User: The target is a bacterial SDR family oxidoreductase.

Target sequence: MWPESNIRVNSICPGYIYTSAFVNSCNDLGLDEEKENARASAMHLLGRQGRPEEVAAAVAFLASDESSFMTGSDLVVDGGYLAR

Starting binder: PPPPLIRLLDDSAEVAVRIRRRRDGGRDVAEVELFVDGRPVLQLRLSLPGGHLRVRVSNLRPVRRRRLIRAAFLAAVDAAGRPDPVEVPVPPPQ

Predicted structure:
Amino acid sequence: MWPESNIRVNSICPGYIYTSAFVNSCNDLGLDEEKENARASAMHLLGRQGRPEEVAAAVAFLASDESSFMTGSDLVVDGGYLAR
Amino acid sequence: PPPPLIRLLDDSAEVAVRIRRRRDGGRDVAEVELFVDGRPVLQLRLSLPGGHLRVRVSNLRPVRRRRLIRAAFLAAVDAAGRPDPVEVPVPPPQ
């Protein structure tokens, strides 16, 4: 029984992320991966899906002391998906 | 069956990642614990509601080596799309 100080809990809300799960879904459904990537990409102001490494950077920030005043927050990392 | 454990191969510290996976309607859901020297330091929950990845980050103890956090997350994302666990090498220090 060694309680640390308050645990911080935050969420990341990414847009569409180009993952192996995306690729596998395209294959499983018989979809053209390039065409589906273009469709997803168009939903973002940055004109592309995010990469897993870009979300990893946000996770590392939320895990670090640089985010020490953040808890209960949603960090949007979505290439402008929600802004349309 | 018990949740798989993916060890990060870092000889300078005992680093391990536990990933518990399920598929829900074709979506991957993963709960991830990062352990350093046998103690849990970070929890992540990855889910794909509506096709969007969502990540919850819970800080349990300080972790100074951010590349371990990034490696644990990338392993979790990859594992969420696979049926079996894999070992993930930790990048060497810079």

Expert: All structures and binding outcomes here are computed, not measured.

User: The binder's helical Arg70 rests against target Ala56. Is it correct to say that the R70Q mutant outperforms the starting design?

Expert: Correct; it is predicted to outperform it and becomes the current lead. Gln70 keeps target Ala56 and also reaches Ala60. A neutral, somewhat shorter side chain probably fits these small nonpolar helix residues better.

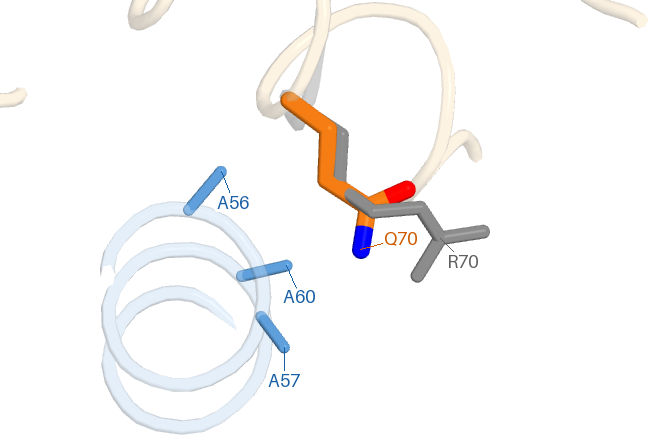
R70Q, with the old side chain in gray, the new one in orange, and target Ala56, Ala57 and Ala60 in blue. Here and below, any dashes link polar atoms that lie close in one sampled model; some don't hold up in repeat predictions, and the text doesn't count them.

User: Gly50, in a binder loop, makes no lasting target contact. Does G50L weaken binding?

Expert: No, predicted binding looks unaffected, so the current lead stays. Leu50 finds no stable partner in this mutant either. A hydrogen bond from binder Asp78 to target Ser20 disappears at no apparent cost.

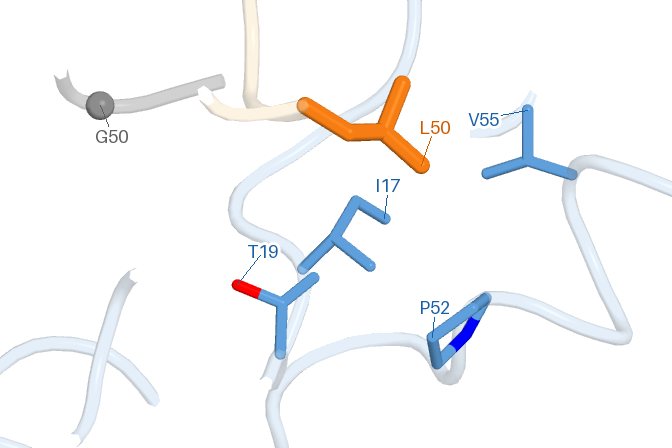
G50L, with the old binder overlaid on the new pose, and target Ile17, Thr19, Pro52 and Val55.

User: Leu42, on a binder strand, only grazes target Val59. True or false: L42Y would outperform the current lead.

Expert: False, it is predicted to underperform by a wide margin. Tyr42 has no steady target contact, although binder Leu53 picks up target Ile17. The larger, more polar ring may disturb the binder's own packing, but the contacts don't explain so large a loss.

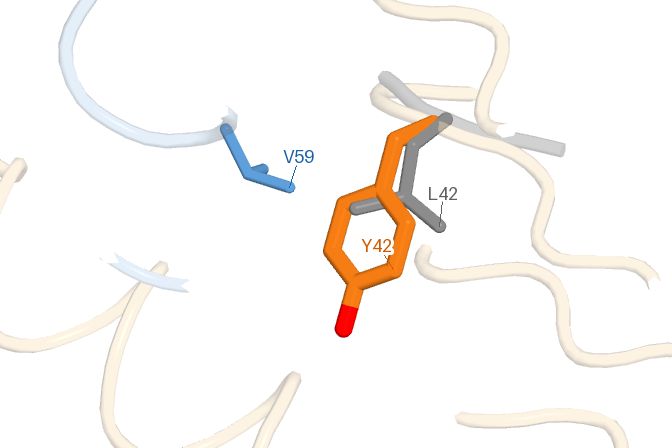
L42Y with target Val59.

User: Binder Gln70 lies against target Ala56 and Ala60. Does Q70E make the binder stickier?

Expert: No, it is modelled as about equally sticky, and Gln70 stays. Glu70 retains both alanines and adds target Ala57. Glutamate and glutamine have nearly the same shape, which suggests that reach matters here and a negative charge is tolerated.

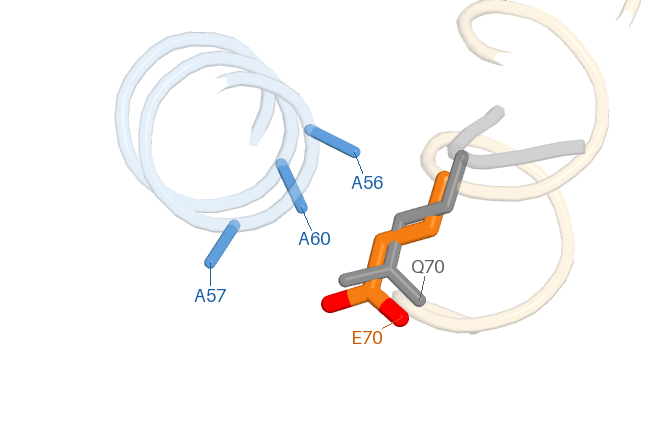
Q70E with target Ala56, Ala57 and Ala60.

User: Would you expect Q70N, at that same position over target Ala56 and Ala60, to help the binder engage?

Expert: No, it should hinder engagement. Asn70 touches only target Ala56. It keeps the amide but is one methylene shorter, apparently too short to cover Ala60 as well.

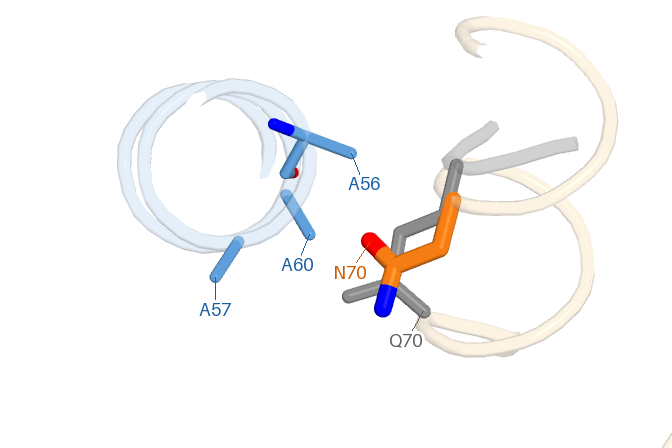
Q70N with target Ala56, Ala57 and Ala60.

User: The binder's loop residues Arg64 and Arg82 have no stable target contacts. What is the expected affinity change for R64K together with R82Y?

Expert: None to speak of is predicted, and neither is kept. Lys64 and Tyr82 also fail to settle against the target, so their chemistry probably has little bearing on the interface.

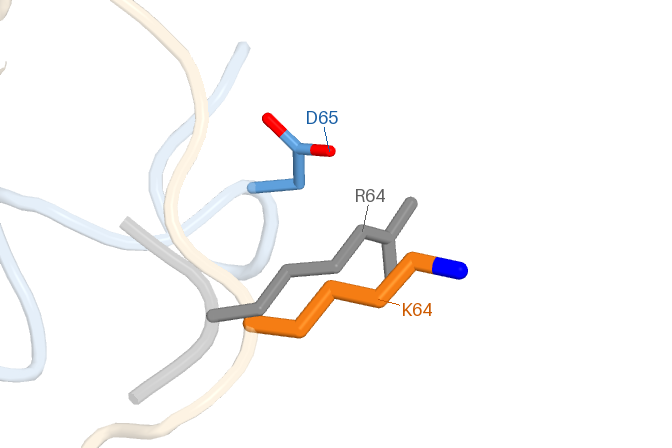
R64K with target Asp65.

User: R82D alone reverses the charge at one of those unengaged binder positions. Is it correct to say that it outperforms the current lead?

Expert: Incorrect; predicted performance is on par, so Arg82 stays. Asp82 forms no lasting contact, and the target seems indifferent to the charge there.

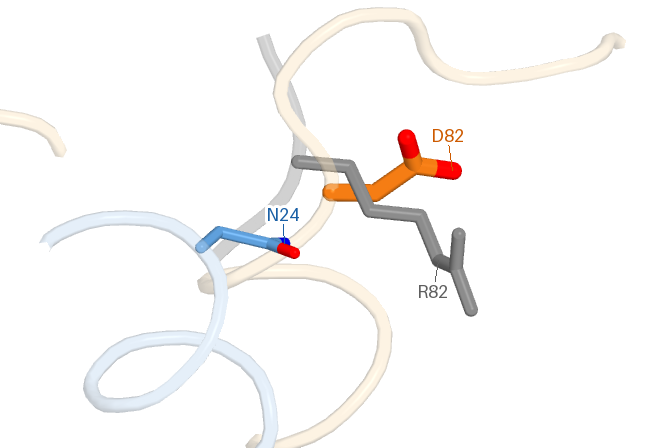
R82D with target Asn24.

User: Does R64Q, which removes the charge from the binder's other unengaged arginine, weaken binding?

Expert: No, computed binding looks unaffected, and the current lead stands. Gln64 has no regular partner either. Although target Asp65 is nearby, a positive charge here appears to contribute little.

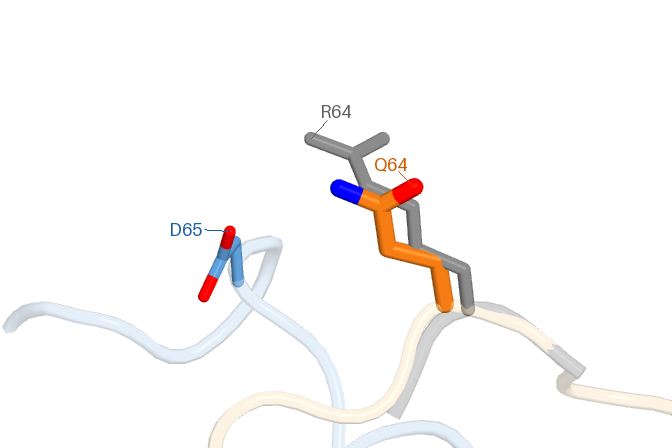
R64Q with target Asp65.

User: Back to binder Gln70 and its contacts with target Ala56 and Ala60. True or false: Q70S would outperform the current lead.

Expert: False, it would be expected to underperform. Ser70 hydrogen-bonds to the backbone of target Ala56 but gives up the packing on both alanines. As with asparagine, the side chain is probably too short, and the new bond does not compensate.

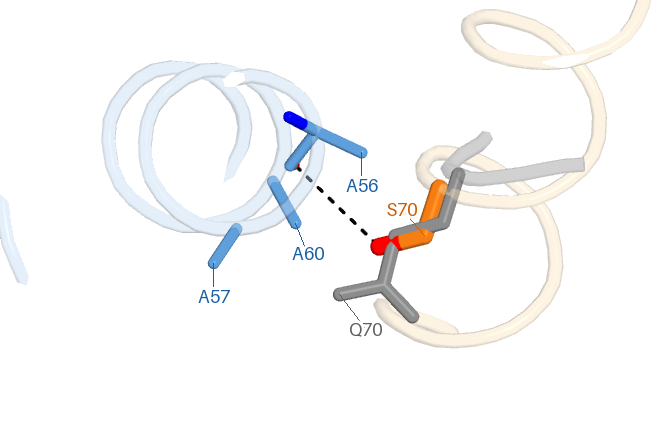
Q70S with target Ala56, Ala57 and Ala60.

User: Binder Gly51 has no steady contact. Binder Asn59 pairs backbones with target Arg8, touches Ala63 and hydrogen-bonds to its backbone. Do G51K and N59F together make the binder stickier?

Expert: No, less sticky in the prediction. Lys51 meets target Tyr16, while binder His52 loses it. Phe59 keeps the backbone pairing and lies against target Arg8 and Ala63, but loses the hydrogen bond to Ala63. Either substitution could be responsible.

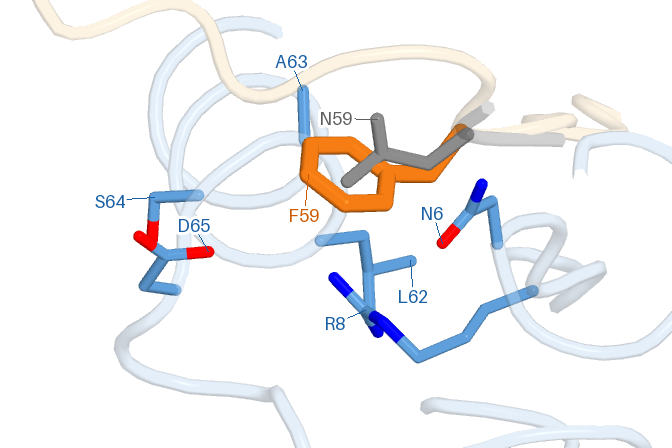
N59F with target residues including Asn6, Arg8, Leu62 and Ala63.

User: Ser58, in the binder strand that pairs with the target, just brushes target Arg8 and Val9. Would you expect S58P to help engagement?

Expert: No, it should hinder engagement severely. Pro58 has no lasting target contact, and binder His52 again leaves target Tyr16. Proline lacks a backbone NH and restricts the chain's shape, so it likely distorts the pairing strand.

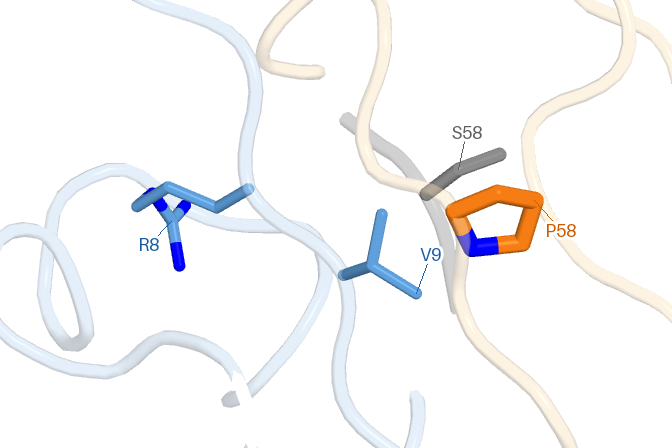
S58P with target Arg8 and Val9.

User: What affinity change is expected for N59W alone, replacing the binder asparagine that engages target Arg8 and Ala63?

Expert: A predicted decrease. Trp59 preserves the hydrogen bonds to both residues and adds packing on target Arg8, so the contacts offer no clear cause. Both mutants with an aromatic ring here fare worse, hinting that this site prefers something small and polar.

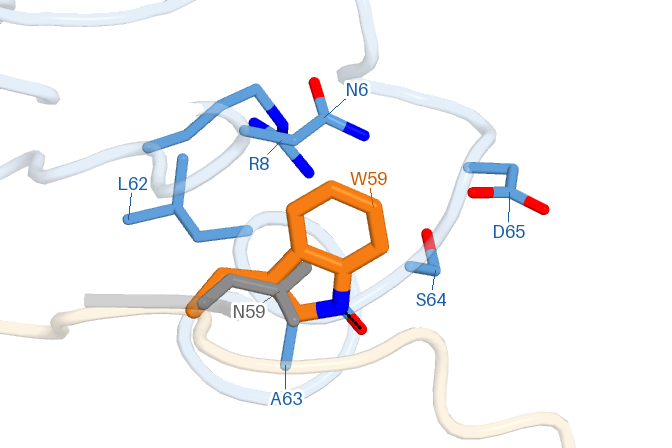
N59W with target residues including Asn6, Arg8, Leu62 and Ala63.

User: The binder's loop residue His52 touches target Tyr16, and its helical Ile69 touches target Val59 and Ala60. Is it correct to say that H52L with I69V outperforms the current lead?

Expert: Correct; the mutant is predicted to outperform it, and both substitutions carry forward. Leu52 contacts target Tyr81 as well as Tyr16, Val69 adds target Ala63, and binder Arg66 gains a hydrogen bond to target Ser64. Leucine may suit the aromatic rings, and the smaller valine may let the helix settle closer, but their contributions cannot be separated.

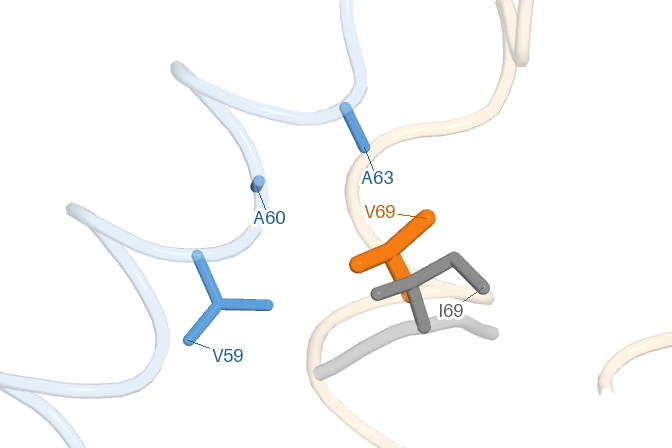
I69V with target Val59, Ala60 and Ala63.

User: Binder Val57 pairs backbones with target Asn10 and sits against Leu62. Does V57Y weaken binding?

Expert: Yes, it does, sharply, according to the prediction. Tyr57 touches target Asn10, Leu62 and Ala63 and hydrogen-bonds to the Leu62 backbone, but the pairing with Asn10 is gone. Binder Leu42 and Leu44 also lose target Ala63 and Val59, respectively. The ring probably wedges the surfaces apart.

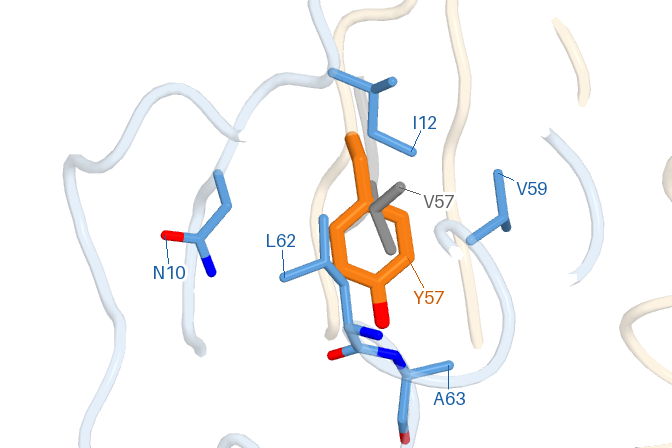
V57Y with target Asn10, Ile12, Val59, Leu62 and Ala63.

User: Binder Val55, on the same strand, pairs backbones with target Ile12. True or false: V55L would outperform the current lead.

Expert: False, it is expected to underperform. Leu55 keeps the pairing and packs against target Ile12 and Pro14, but binder Leu44 loses target Val59, and binder Arg66 loses its hydrogen bond to target Ser64. Leucine's extra bulk may displace its neighbours, and it is also less suited to strands than valine.

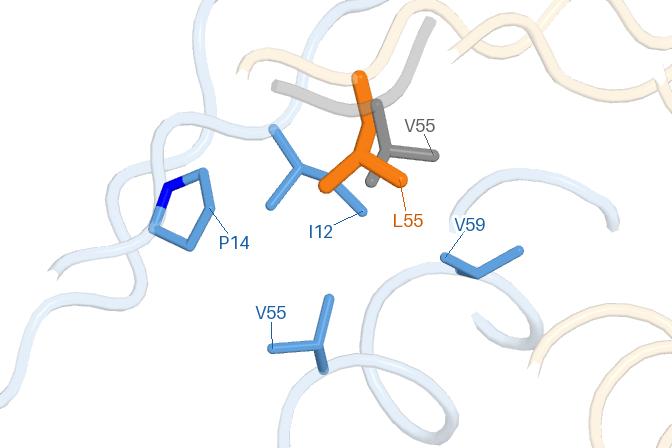
V55L with target Ile12, Pro14, Val55 and Val59.

User: Binder Gly50 still has no stable contact. Does G50L make the current lead stickier?

Expert: Yes, stickier by prediction, and this mutant becomes the current lead. Leu50 now nestles against target Ile17 and Val55, while binder Leu52 gains backbone hydrogen bonds to target Pro14 and Gly15. The same substitution was neutral before H52L and I69V, so one or both probably help position the loop where leucine can reach this hydrophobic patch.

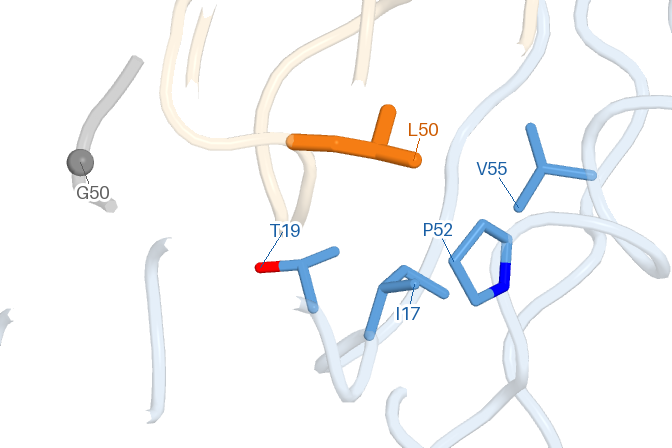
G50L, with the old binder overlaid on the new pose, and target Ile17, Thr19, Pro52 and Val55.

User: Binder Leu60, just past the pairing strand, touches target Ile7, while binder Arg82 remains unengaged. Would you expect L60P with R82D to help engagement?

Expert: No, the pair should greatly hinder it. Pro60 still touches target Ile7, Asp82 has no steady partner, and binder Val63 gains a backbone hydrogen bond to target Ala63. None of that explains the loss. R82D was neutral in an earlier background, so the likelier cause is proline constraining the loop.

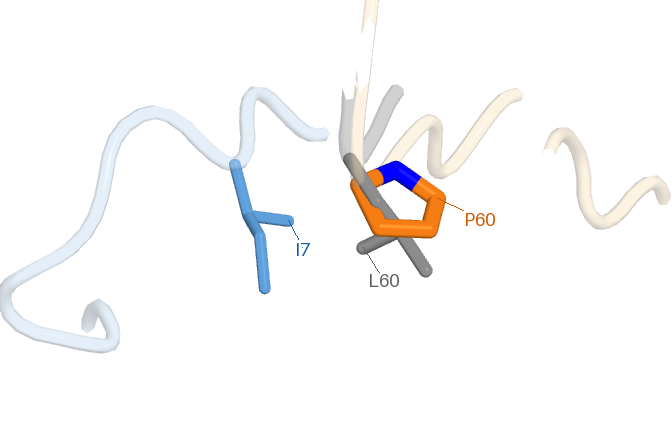
L60P with target Ile7.

User: Among the binder's loop residues, Glu14 has no lasting contact and Pro49 rests on target Ala21. What is the expected affinity change for E14R with P49R?

Expert: A decrease is predicted, so neither is kept. Neither arginine holds on to the target. Binder Leu50 loses target Ile17 and Val55, and binder Leu52 loses its backbone bond to target Pro14. Pro49 may brace this loop, although the paired substitutions leave that unproven.

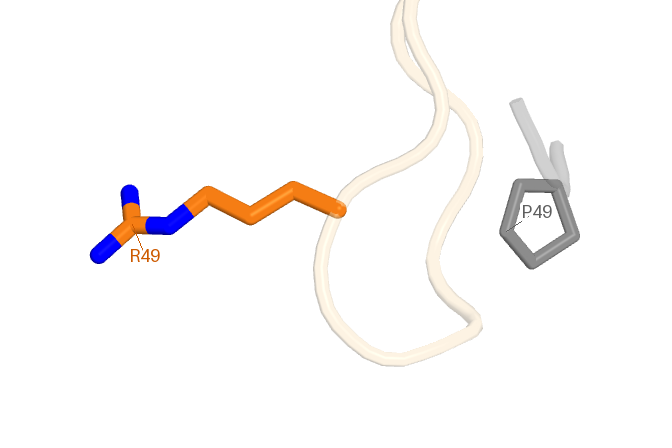
P49R, with the old binder overlaid on the new pose and no target residue close enough to show.

User: Which design is best overall, and what does this target want from a binder?

Expert: The best carries G50L, H52L, I69V and R70Q. It is predicted to bind far better than the starting design, with a confidently modelled interface.

Final binder: PPPPLIRLLDDSAEVAVRIRRRRDGGRDVAEVELFVDGRPVLQLRLSLPLGLLRVRVSNLRPVRRRRLVQAAFLAAVDAAGRPDPVEVPVPPPQ

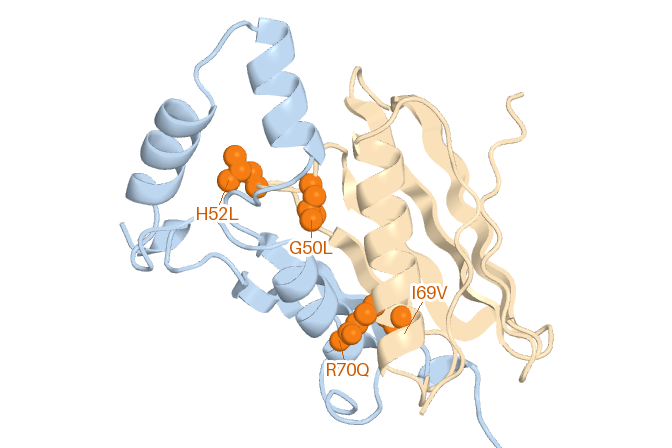
The whole final complex, with the target in pale blue, the binder in pale orange, and side chains that differ from the start as orange spheres.

The predictions favor a binder strand whose Val55, Val57 and Asn59 pair backbones with target Ile12, Asn10 and Arg8. Compact valines suit the first two positions, and a small polar residue suits the third.

They also favor a binder helix lying across the target's nonpolar helical face. Binder Val69, Phe73 and Leu74 cover the stretch from target Pro52 to Ala63, while binder Arg66 forms a salt bridge with target Glu66. Binder position 70 does best with glutamine or glutamate, which span target Ala56 and Ala60.

In the binder loop before the strand, the favored combination is Pro49 against target Ala21, Leu50 against target Ile17 and Val55, and Leu52 against target Tyr16 and Tyr81. Binder positions 64 and 82 tolerate the changes tried.

The predictions argue against larger side chains at binder positions 42, 55, 57 and 59, short ones at 70, and proline at 58 and probably 60. They favor preserving the strand pairing and the packing around it over adding contacts through sheer bulk.